Reshaping a nanobody against an RNA polymerase alpha C-terminal domain protein

The starting design is a nanobody modelled against a largely helical surface of a Bacteroidota protein containing an RNA polymerase alpha subunit C-terminal domain. Every structure and outcome here comes from computer prediction, not laboratory measurement.

Target sequence: MQDPEYILQLGLAELTASDLFKNTALAMGFENLGEMLQVKIIEMQNLEGFTFRWLEDYMQVLERYGLLDRV

Starting nanobody: QVQLVESGGGLVQAGDSLRLSCAASGRTFSILLMAWFRQAPGKEREFVAAIFRESGISYYADSVRGRFTISKDNAKNTVNLRMNSLKSEDTAIYYCAAVDDDDGGNMYHDGNYDYWGQGTQVTVSS

Predicted starting complex, target first:
Amino acid sequence: MQDPEYILQLGLAELTASDLFKNTALAMGFENLGEMLQVKIIEMQNLEGFTFRWLEDYMQVLERYGLLDRV
Amino acid sequence: QVQLVESGGGLVQAGDSLRLSCAASGRTFSILLMAWFRQAPGKEREFVAAIFRESGISYYADSVRGRFTISKDNAKNTVNLRMNSLKSEDTAIYYCAAVDDDDGGNMYHDGNYDYWGQGTQVTVSS
């Protein structure tokens, strides 16, 4: 679980994160963090369901898994 | 209603550091996010940095990443911007802004911020 490549491909439902984060990210069409990190935050803001509170949750997930530097 | 007051601006030399503060008063418990914007002469107002009130997670415009640090003190309802390695390109009026109504939106777009200070001038001479 320390391998970043494993975490990036892990299904969103398997992450330690709020249900709101997971459900919103899945509804946006993402399957894992690797896909989400390919979208810049400035572009992600146009997706339906994006809010500042959801963005905070997303960034907290990235921080938890040591990925905050990638945004 | 929230009131924002910036302080700490001034005239400095390139390479210097400067610390800006933004004091919030009023219904501050509802603030979700506070940010700094800046407007240089003849340019559009642009995003500089933001910080979430509860988590303390912050992020920065690319032009200032690594040089500027945003921080908060929730007990005092203040947000600070420490600006290191200042360049002439950093010359601008710096504005504090806050969001309490999460209707969704682009944090980089000034139209999504509910409250604004009057600004503080930072001038960096070479």

Numbering is sequential along each chain, not an antibody scheme. The binder's CDR1 and CDR3 loops gather around target Phe52, with binder Asp102 forming a salt bridge to target Arg53. CDR2 lies along the helix bearing target Leu55, Glu56, Met59 and Gln60. Each variant is built on and compared with the working design, the best so far, and replaces it only if predicted to be better.

Binder Ile57, in CDR2, rests against target Met59 and Gln60. Does I57L disrupt association? No, association is predicted to improve, and this becomes the working design. Leucine keeps both partners, while binder Ser55 loses touch with target Gln60. The contacts do not explain the gain.

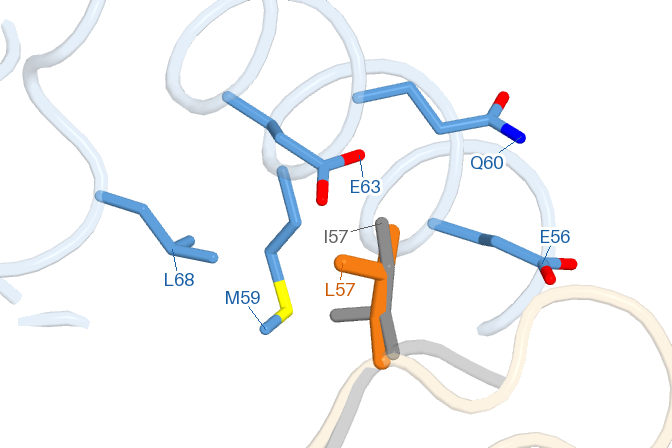
I57L beside target Met59 and Gln60, with the old side chain gray, the new one orange and target residues blue. Only one of the repeated predictions is pictured each time, with dashes for its possible hydrogen bonds; some don't hold up in repeat predictions, and the text doesn't count them.

Binder Leu32, in CDR1, lies against target Phe52 and Arg53, while Gly105, in CDR3, grazes target Phe50 and Phe52. Is the L32D, G105W variant better, worse or the same? Worse, by prediction. Asp32 holds no steady contact, and Trp105 only skims the surface. Losing nonpolar cover for target Phe52 may be the cost, though neither substitution is tested alone.

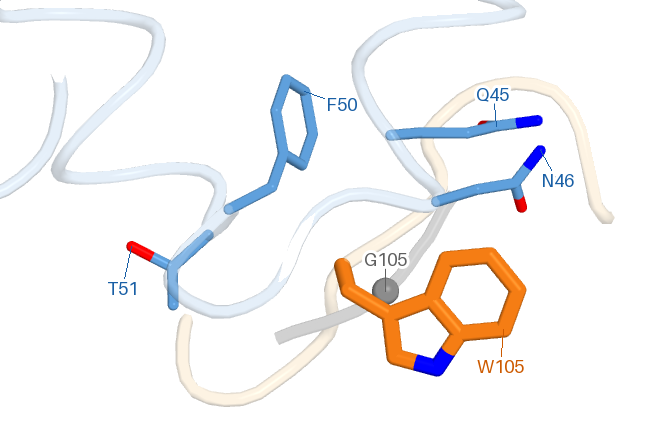
G105W near target Gln45, Asn46, Phe50 and Thr51.

What verdict suits L57M with Y59E, where binder Leu57 meets target Met59 and Gln60, and its CDR2 neighbour Tyr59 meets target Ile41? Unfavourable; predicted binding falls. Met57 additionally reaches target Glu63, but Glu59 hardly touches Ile41. A carboxylate is probably a poor replacement for a ring beside this hydrophobic patch.

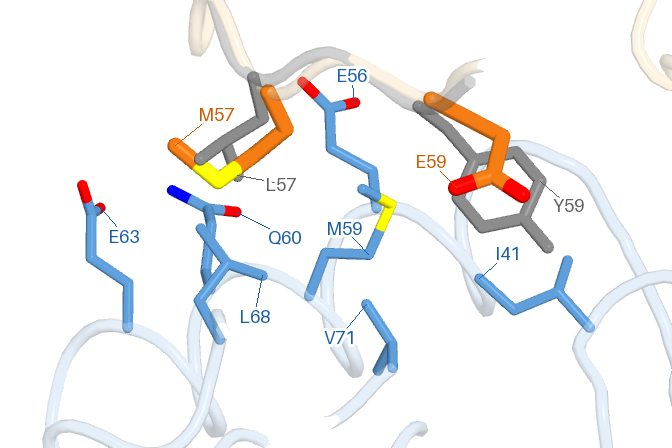
L57M and Y59E with target Ile41, Met59, Gln60 and Glu63.

Binder Glu54, in CDR2, brushes target Glu56. Binder Asp102 touches target Thr51 and Phe52 and hydrogen-bonds to the backbone of Phe52 and Arg53. Does E54K with D102M disrupt association? Yes, in the model it does. Lys54 finds no lasting partner, and Met102 bonds to that backbone only through its own. The carboxylate may have suited this spot, at the start of a helix, better.

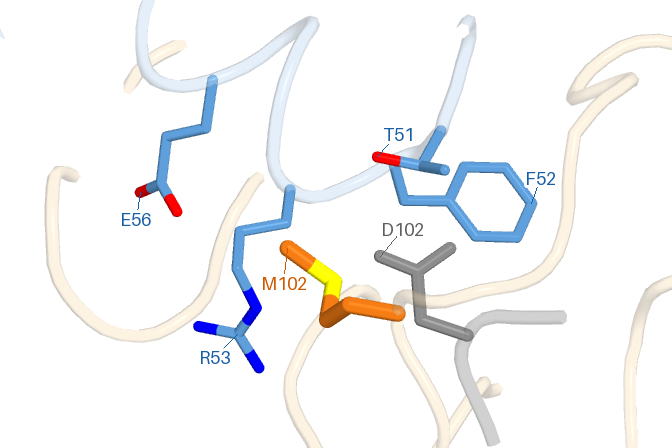
D102M beside target Thr51, Phe52 and Arg53.

Binder Ser58, in CDR2, only grazes target Met59. Is S58D better, worse or the same? It is predicted to be worse. Asp58 makes no steady contact. So small a loss explains little, though added negative charge may be unwelcome near an acidic helix.

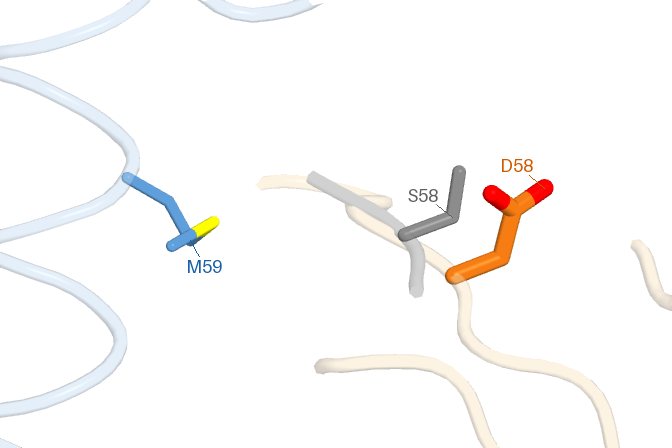
S58D near target Met59.

Binder Tyr108, in CDR3, leans on target Ile42 and Gln45. What is the verdict on Y108H? Neutral; predicted binding is about flat, and tyrosine stays. Histidine keeps Ile42 but loses Gln45, suggesting that the latter contact matters little here.

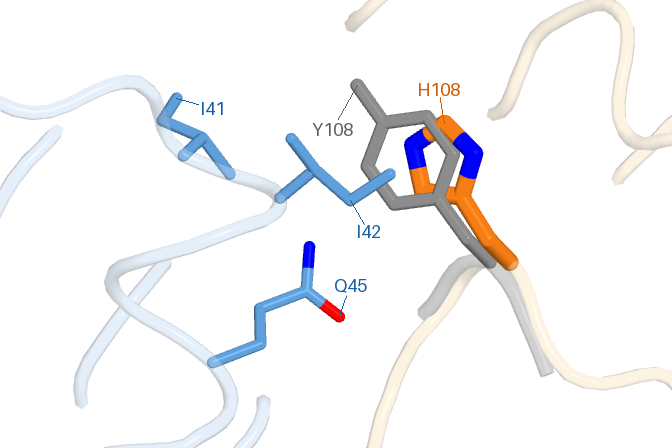
Y108H with target Ile41, Ile42 and Gln45.

Do L57I, Y108F and N112S together disrupt association, with binder Leu57 on target Met59 and Gln60, Tyr108 on target Ile42 and Gln45, and CDR3's Asn112 on target Phe52? No, they are predicted to promote it, and all three carry forward. Ile57 adds target Glu63, Phe108 sits against target Ile41 and Ile42, and Ser112 largely withdraws. Binder Tyr59 gains a hydrogen bond to the backbone of target Val71. Since leucine earlier beat isoleucine at 57, the gain may come from the CDR3 changes.

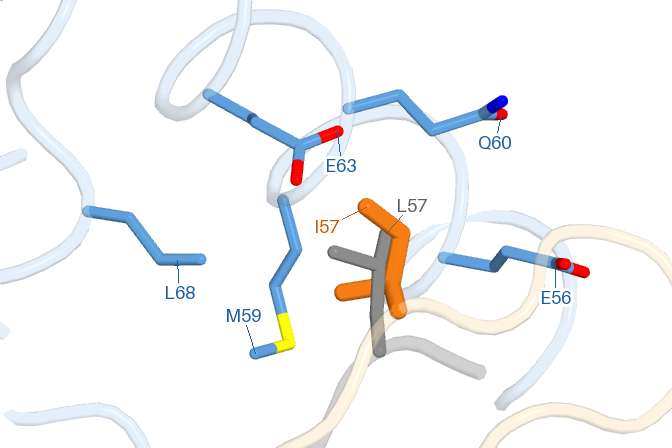
L57I with target Met59, Gln60 and Glu63.

Binder Phe52, in CDR2, nestles against target Phe52, Leu55 and Glu56. Binder Ser58 skims target Met59 and Leu68, and Asp102 holds the backbone of target Phe52 and Arg53. Is the F52Y, S58L, D102N variant better, worse or the same? Far worse, by prediction. Tyr52 hydrogen-bonds to the backbone of target Phe52 but loses Leu55, Leu58 adds nothing, and Asn102 disengages. Binder Ser55 also loses its backbone bond to target Glu56. The damage may be shared among several anchors.

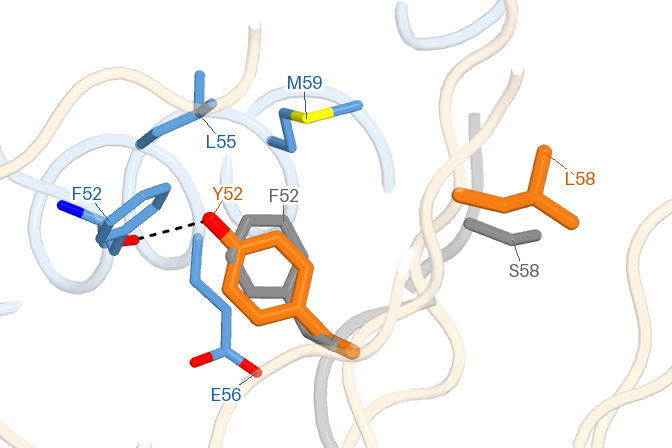
F52Y and S58L with target Phe52, Leu55, Glu56 and Met59.

Binder Ser55 hydrogen-bonds to target Glu56 through both backbone and side chain, Ser58 lies near target Met59, and Phe108 covers target Ile41 and Ile42. What verdict do S55I, S58R and F108W earn? Strongly unfavourable; predicted binding drops steeply. The model cannot place this binder reliably, so any reason is tentative: all three residues grow, and isoleucine lacks serine's hydroxyl.

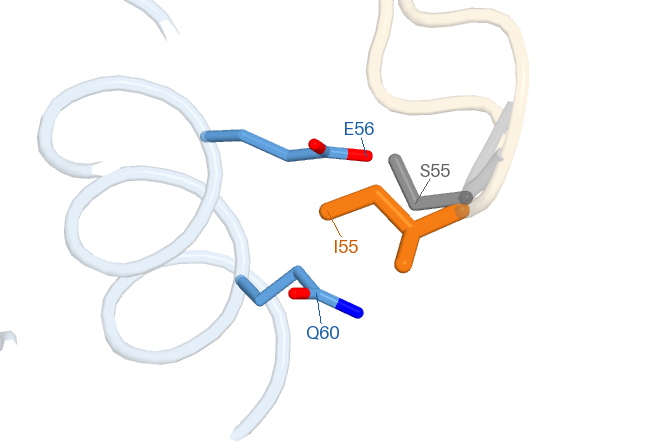
S55I near target Glu56 and Gln60, with the variant laid onto the earlier design's pose.

In CDR3, binder Gly104 brushes target Phe50, and Asn106 hydrogen-bonds to target Gln45. Does G104I with N106L disrupt association? Yes, association is predicted to weaken. Ile104 makes only a glancing contact with target Phe52, while Leu106 touches Gln45 but cannot replace the hydrogen bond. That loss may contribute, as may binder Tyr59 losing its bond to target Val71.

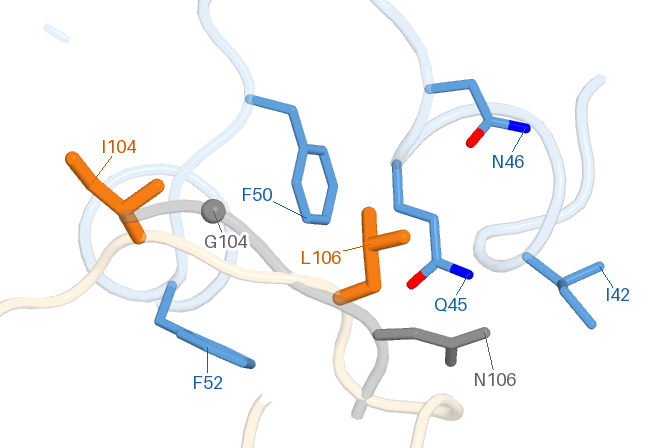
N106L and G104I near target Gln45, Phe50 and Phe52.

Binder Glu54 sits close to the like-charged target Glu56, Val99 in CDR3 touches target Phe52, and Gly104 skims target Phe50. Is the E54D, V99I, G104F variant better, worse or the same? About the same in the model, so it is set aside. Asp54 forms a salt bridge with target Arg53, Ile99 keeps its contact, and Phe104 stays peripheral. Binder Leu33, Phe52 and Asp102 lose contact with target Phe52 as Leu32 gains it, perhaps cancelling the electrostatic benefit.

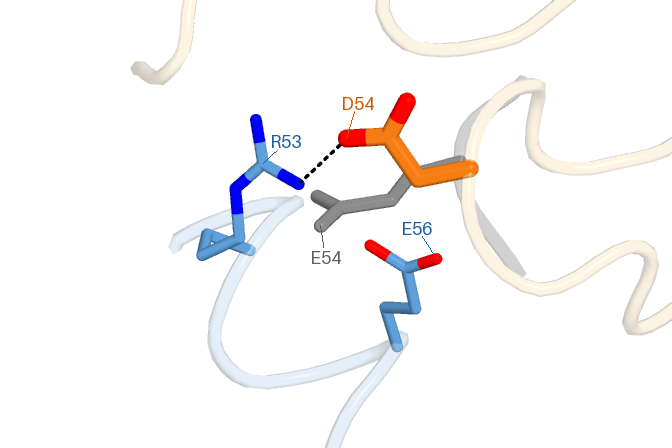
E54D with target Arg53 and Glu56.

Binder Asn106 bonds to target Gln45, and Met107 beside it contacts target Leu55. What is the verdict on N106H with M107A? Unfavourable; computed binding goes down. His106 touches target Ile42 and Gln45 without the hydrogen bond, while Ala107 bonds to Gln45 through its backbone and meets target Phe52. Binder Tyr59 reaches target Leu55 but lets go of Val71. Losing asparagine's bond may again matter.

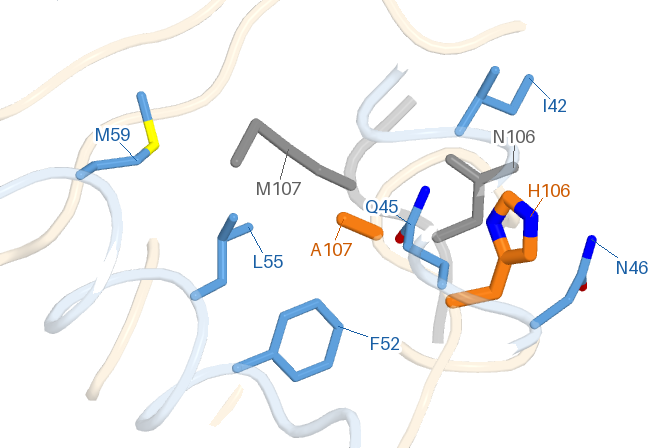
N106H and M107A with target Ile42, Gln45, Phe52 and Leu55.

Binder Ile57 spans target Met59, Gln60 and Glu63, Tyr59 covers target Ile41, Met59 and Val71, and Asp102 caps the backbone of target Phe52 and Arg53. Do I57Y, Y59V and D102E disrupt association? Yes, according to the prediction. Tyr57 takes over Tyr59's partners, Val59 has no stable contact, and Glu102 loses the hydrogen bonds. Moving the ring apparently does not make up for these losses.

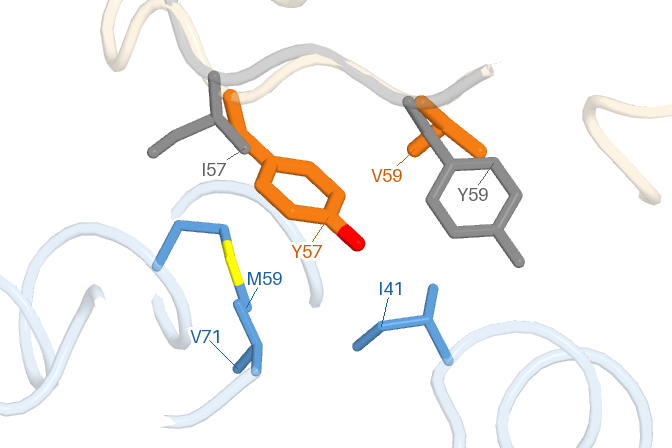
I57Y and Y59V with target Ile41, Met59 and Val71, the old binder laid onto the new pose.

Binder Phe52 fills the space beside target Phe52, Leu55 and Glu56. Is F52V better, worse or the same? It is predicted to be far worse, and no dependable pose emerges. This lone substitution shows that the position matters, probably because valine is too short to fill in for the ring.

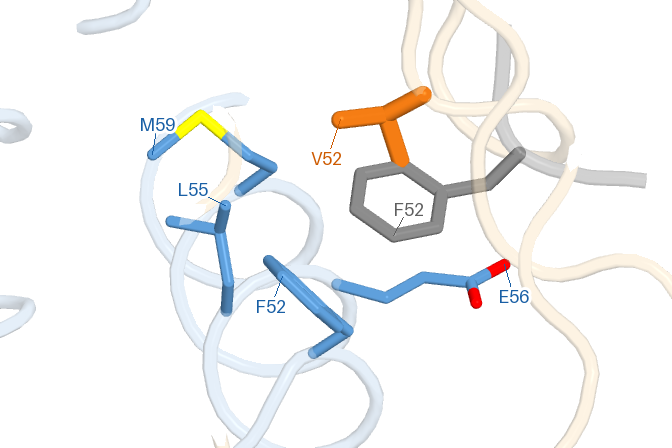
F52V with target Phe52, Leu55, Glu56 and Met59.

What verdict fits S55N with Y59E, where binder Ser55 grips target Glu56 and Tyr59 lies across target Ile41, Met59 and Val71? Strongly unfavourable; modelled binding falls sharply. Asn55 still bonds to Glu56, but its side chain now engages the backbone. Glu59 merely grazes Met59, and the two Phe52 residues part. Stripping the ring from a hydrophobic patch is again a plausible cause, though not an isolated one.

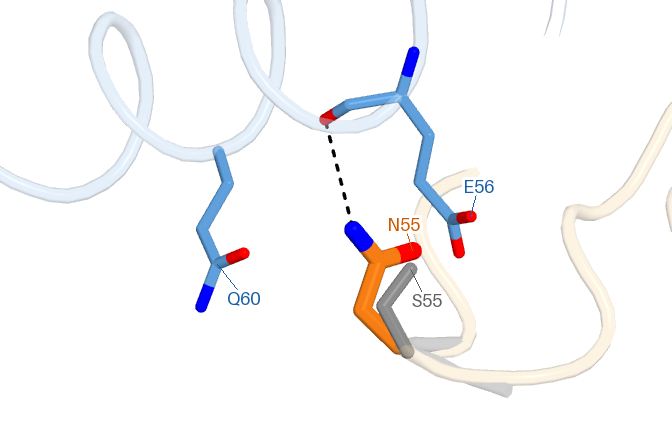
S55N beside target Glu56 and Gln60.

Binder Met107 touches target Leu55, and Phe108 lies against target Ile41 and Ile42. Does M107A with F108Y disrupt association? No, predicted association improves, and both substitutions are kept. The pose shifts: Ala107 has no steady contact, and Tyr108 only brushes target Thr51. Binder framework residue Phe47 now meets target Ile42, and Tyr59 reaches Leu55. Removing methionine may allow this reseating, but M107A did not help when paired with N106H, so context seems to count.

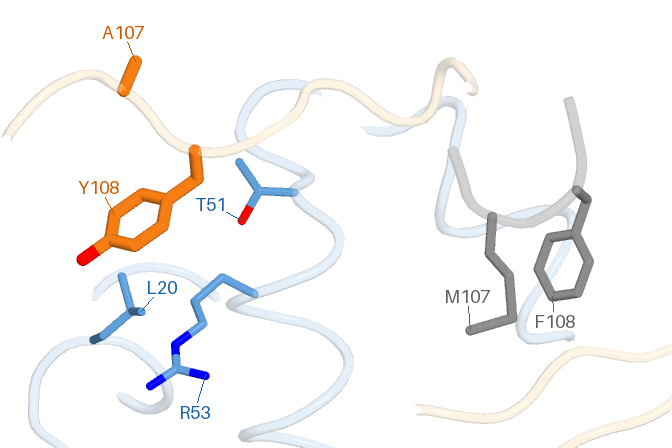
M107A and F108Y with target Leu20, Thr51 and Arg53, the old binder laid onto the new pose.

This variant is the best overall, predicted to bind far better than the start, with a confidently modelled interface. Because positions 57 and 108 have reverted, it differs from the start only by M107A and N112S.

Final nanobody: QVQLVESGGGLVQAGDSLRLSCAASGRTFSILLMAWFRQAPGKEREFVAAIFRESGISYYADSVRGRFTISKDNAKNTVNLRMNSLKSEDTAIYYCAAVDDDDGGNAYHDGSYDYWGQGTQVTVSS

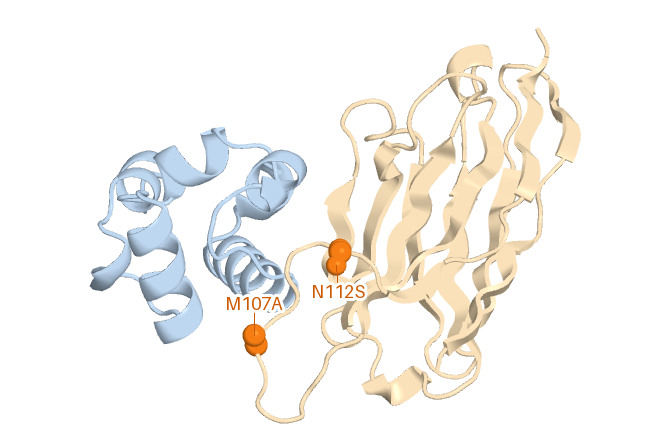
The final complex, target pale blue and binder pale orange, with side chains that differ from the start as orange spheres.

The predictions favour a binder that covers this target's hydrophobic surface and hydrogen-bonds to its Glu56. The clearest need is phenylalanine at binder position 52, against target Leu55 and Glu56. They also favour a small hydroxyl at binder 55 for Glu56, isoleucine or leucine at 57 for target Met59 and Gln60, and tyrosine at 59 for target Ile41, Leu55 and Met59. Binder Leu32, Leu33, Val99 and Tyr113 surround target Phe52. In the framework, Phe47 meets target Ile42, Asp62 forms a salt bridge with target Lys40, and Arg65 bonds to the backbone of target Val71.

In CDR3, the favoured combination has small residues at 107 and 112. Asp102 and Asn106 are not among the final pose's main contacts, yet every variant replacing either fared worse. The predictions argue against shrinking binder Phe52 or putting aspartate at 58 and, less certainly because other substitutions came along, against acidic residues at 32 or 59 and larger side chains at 55.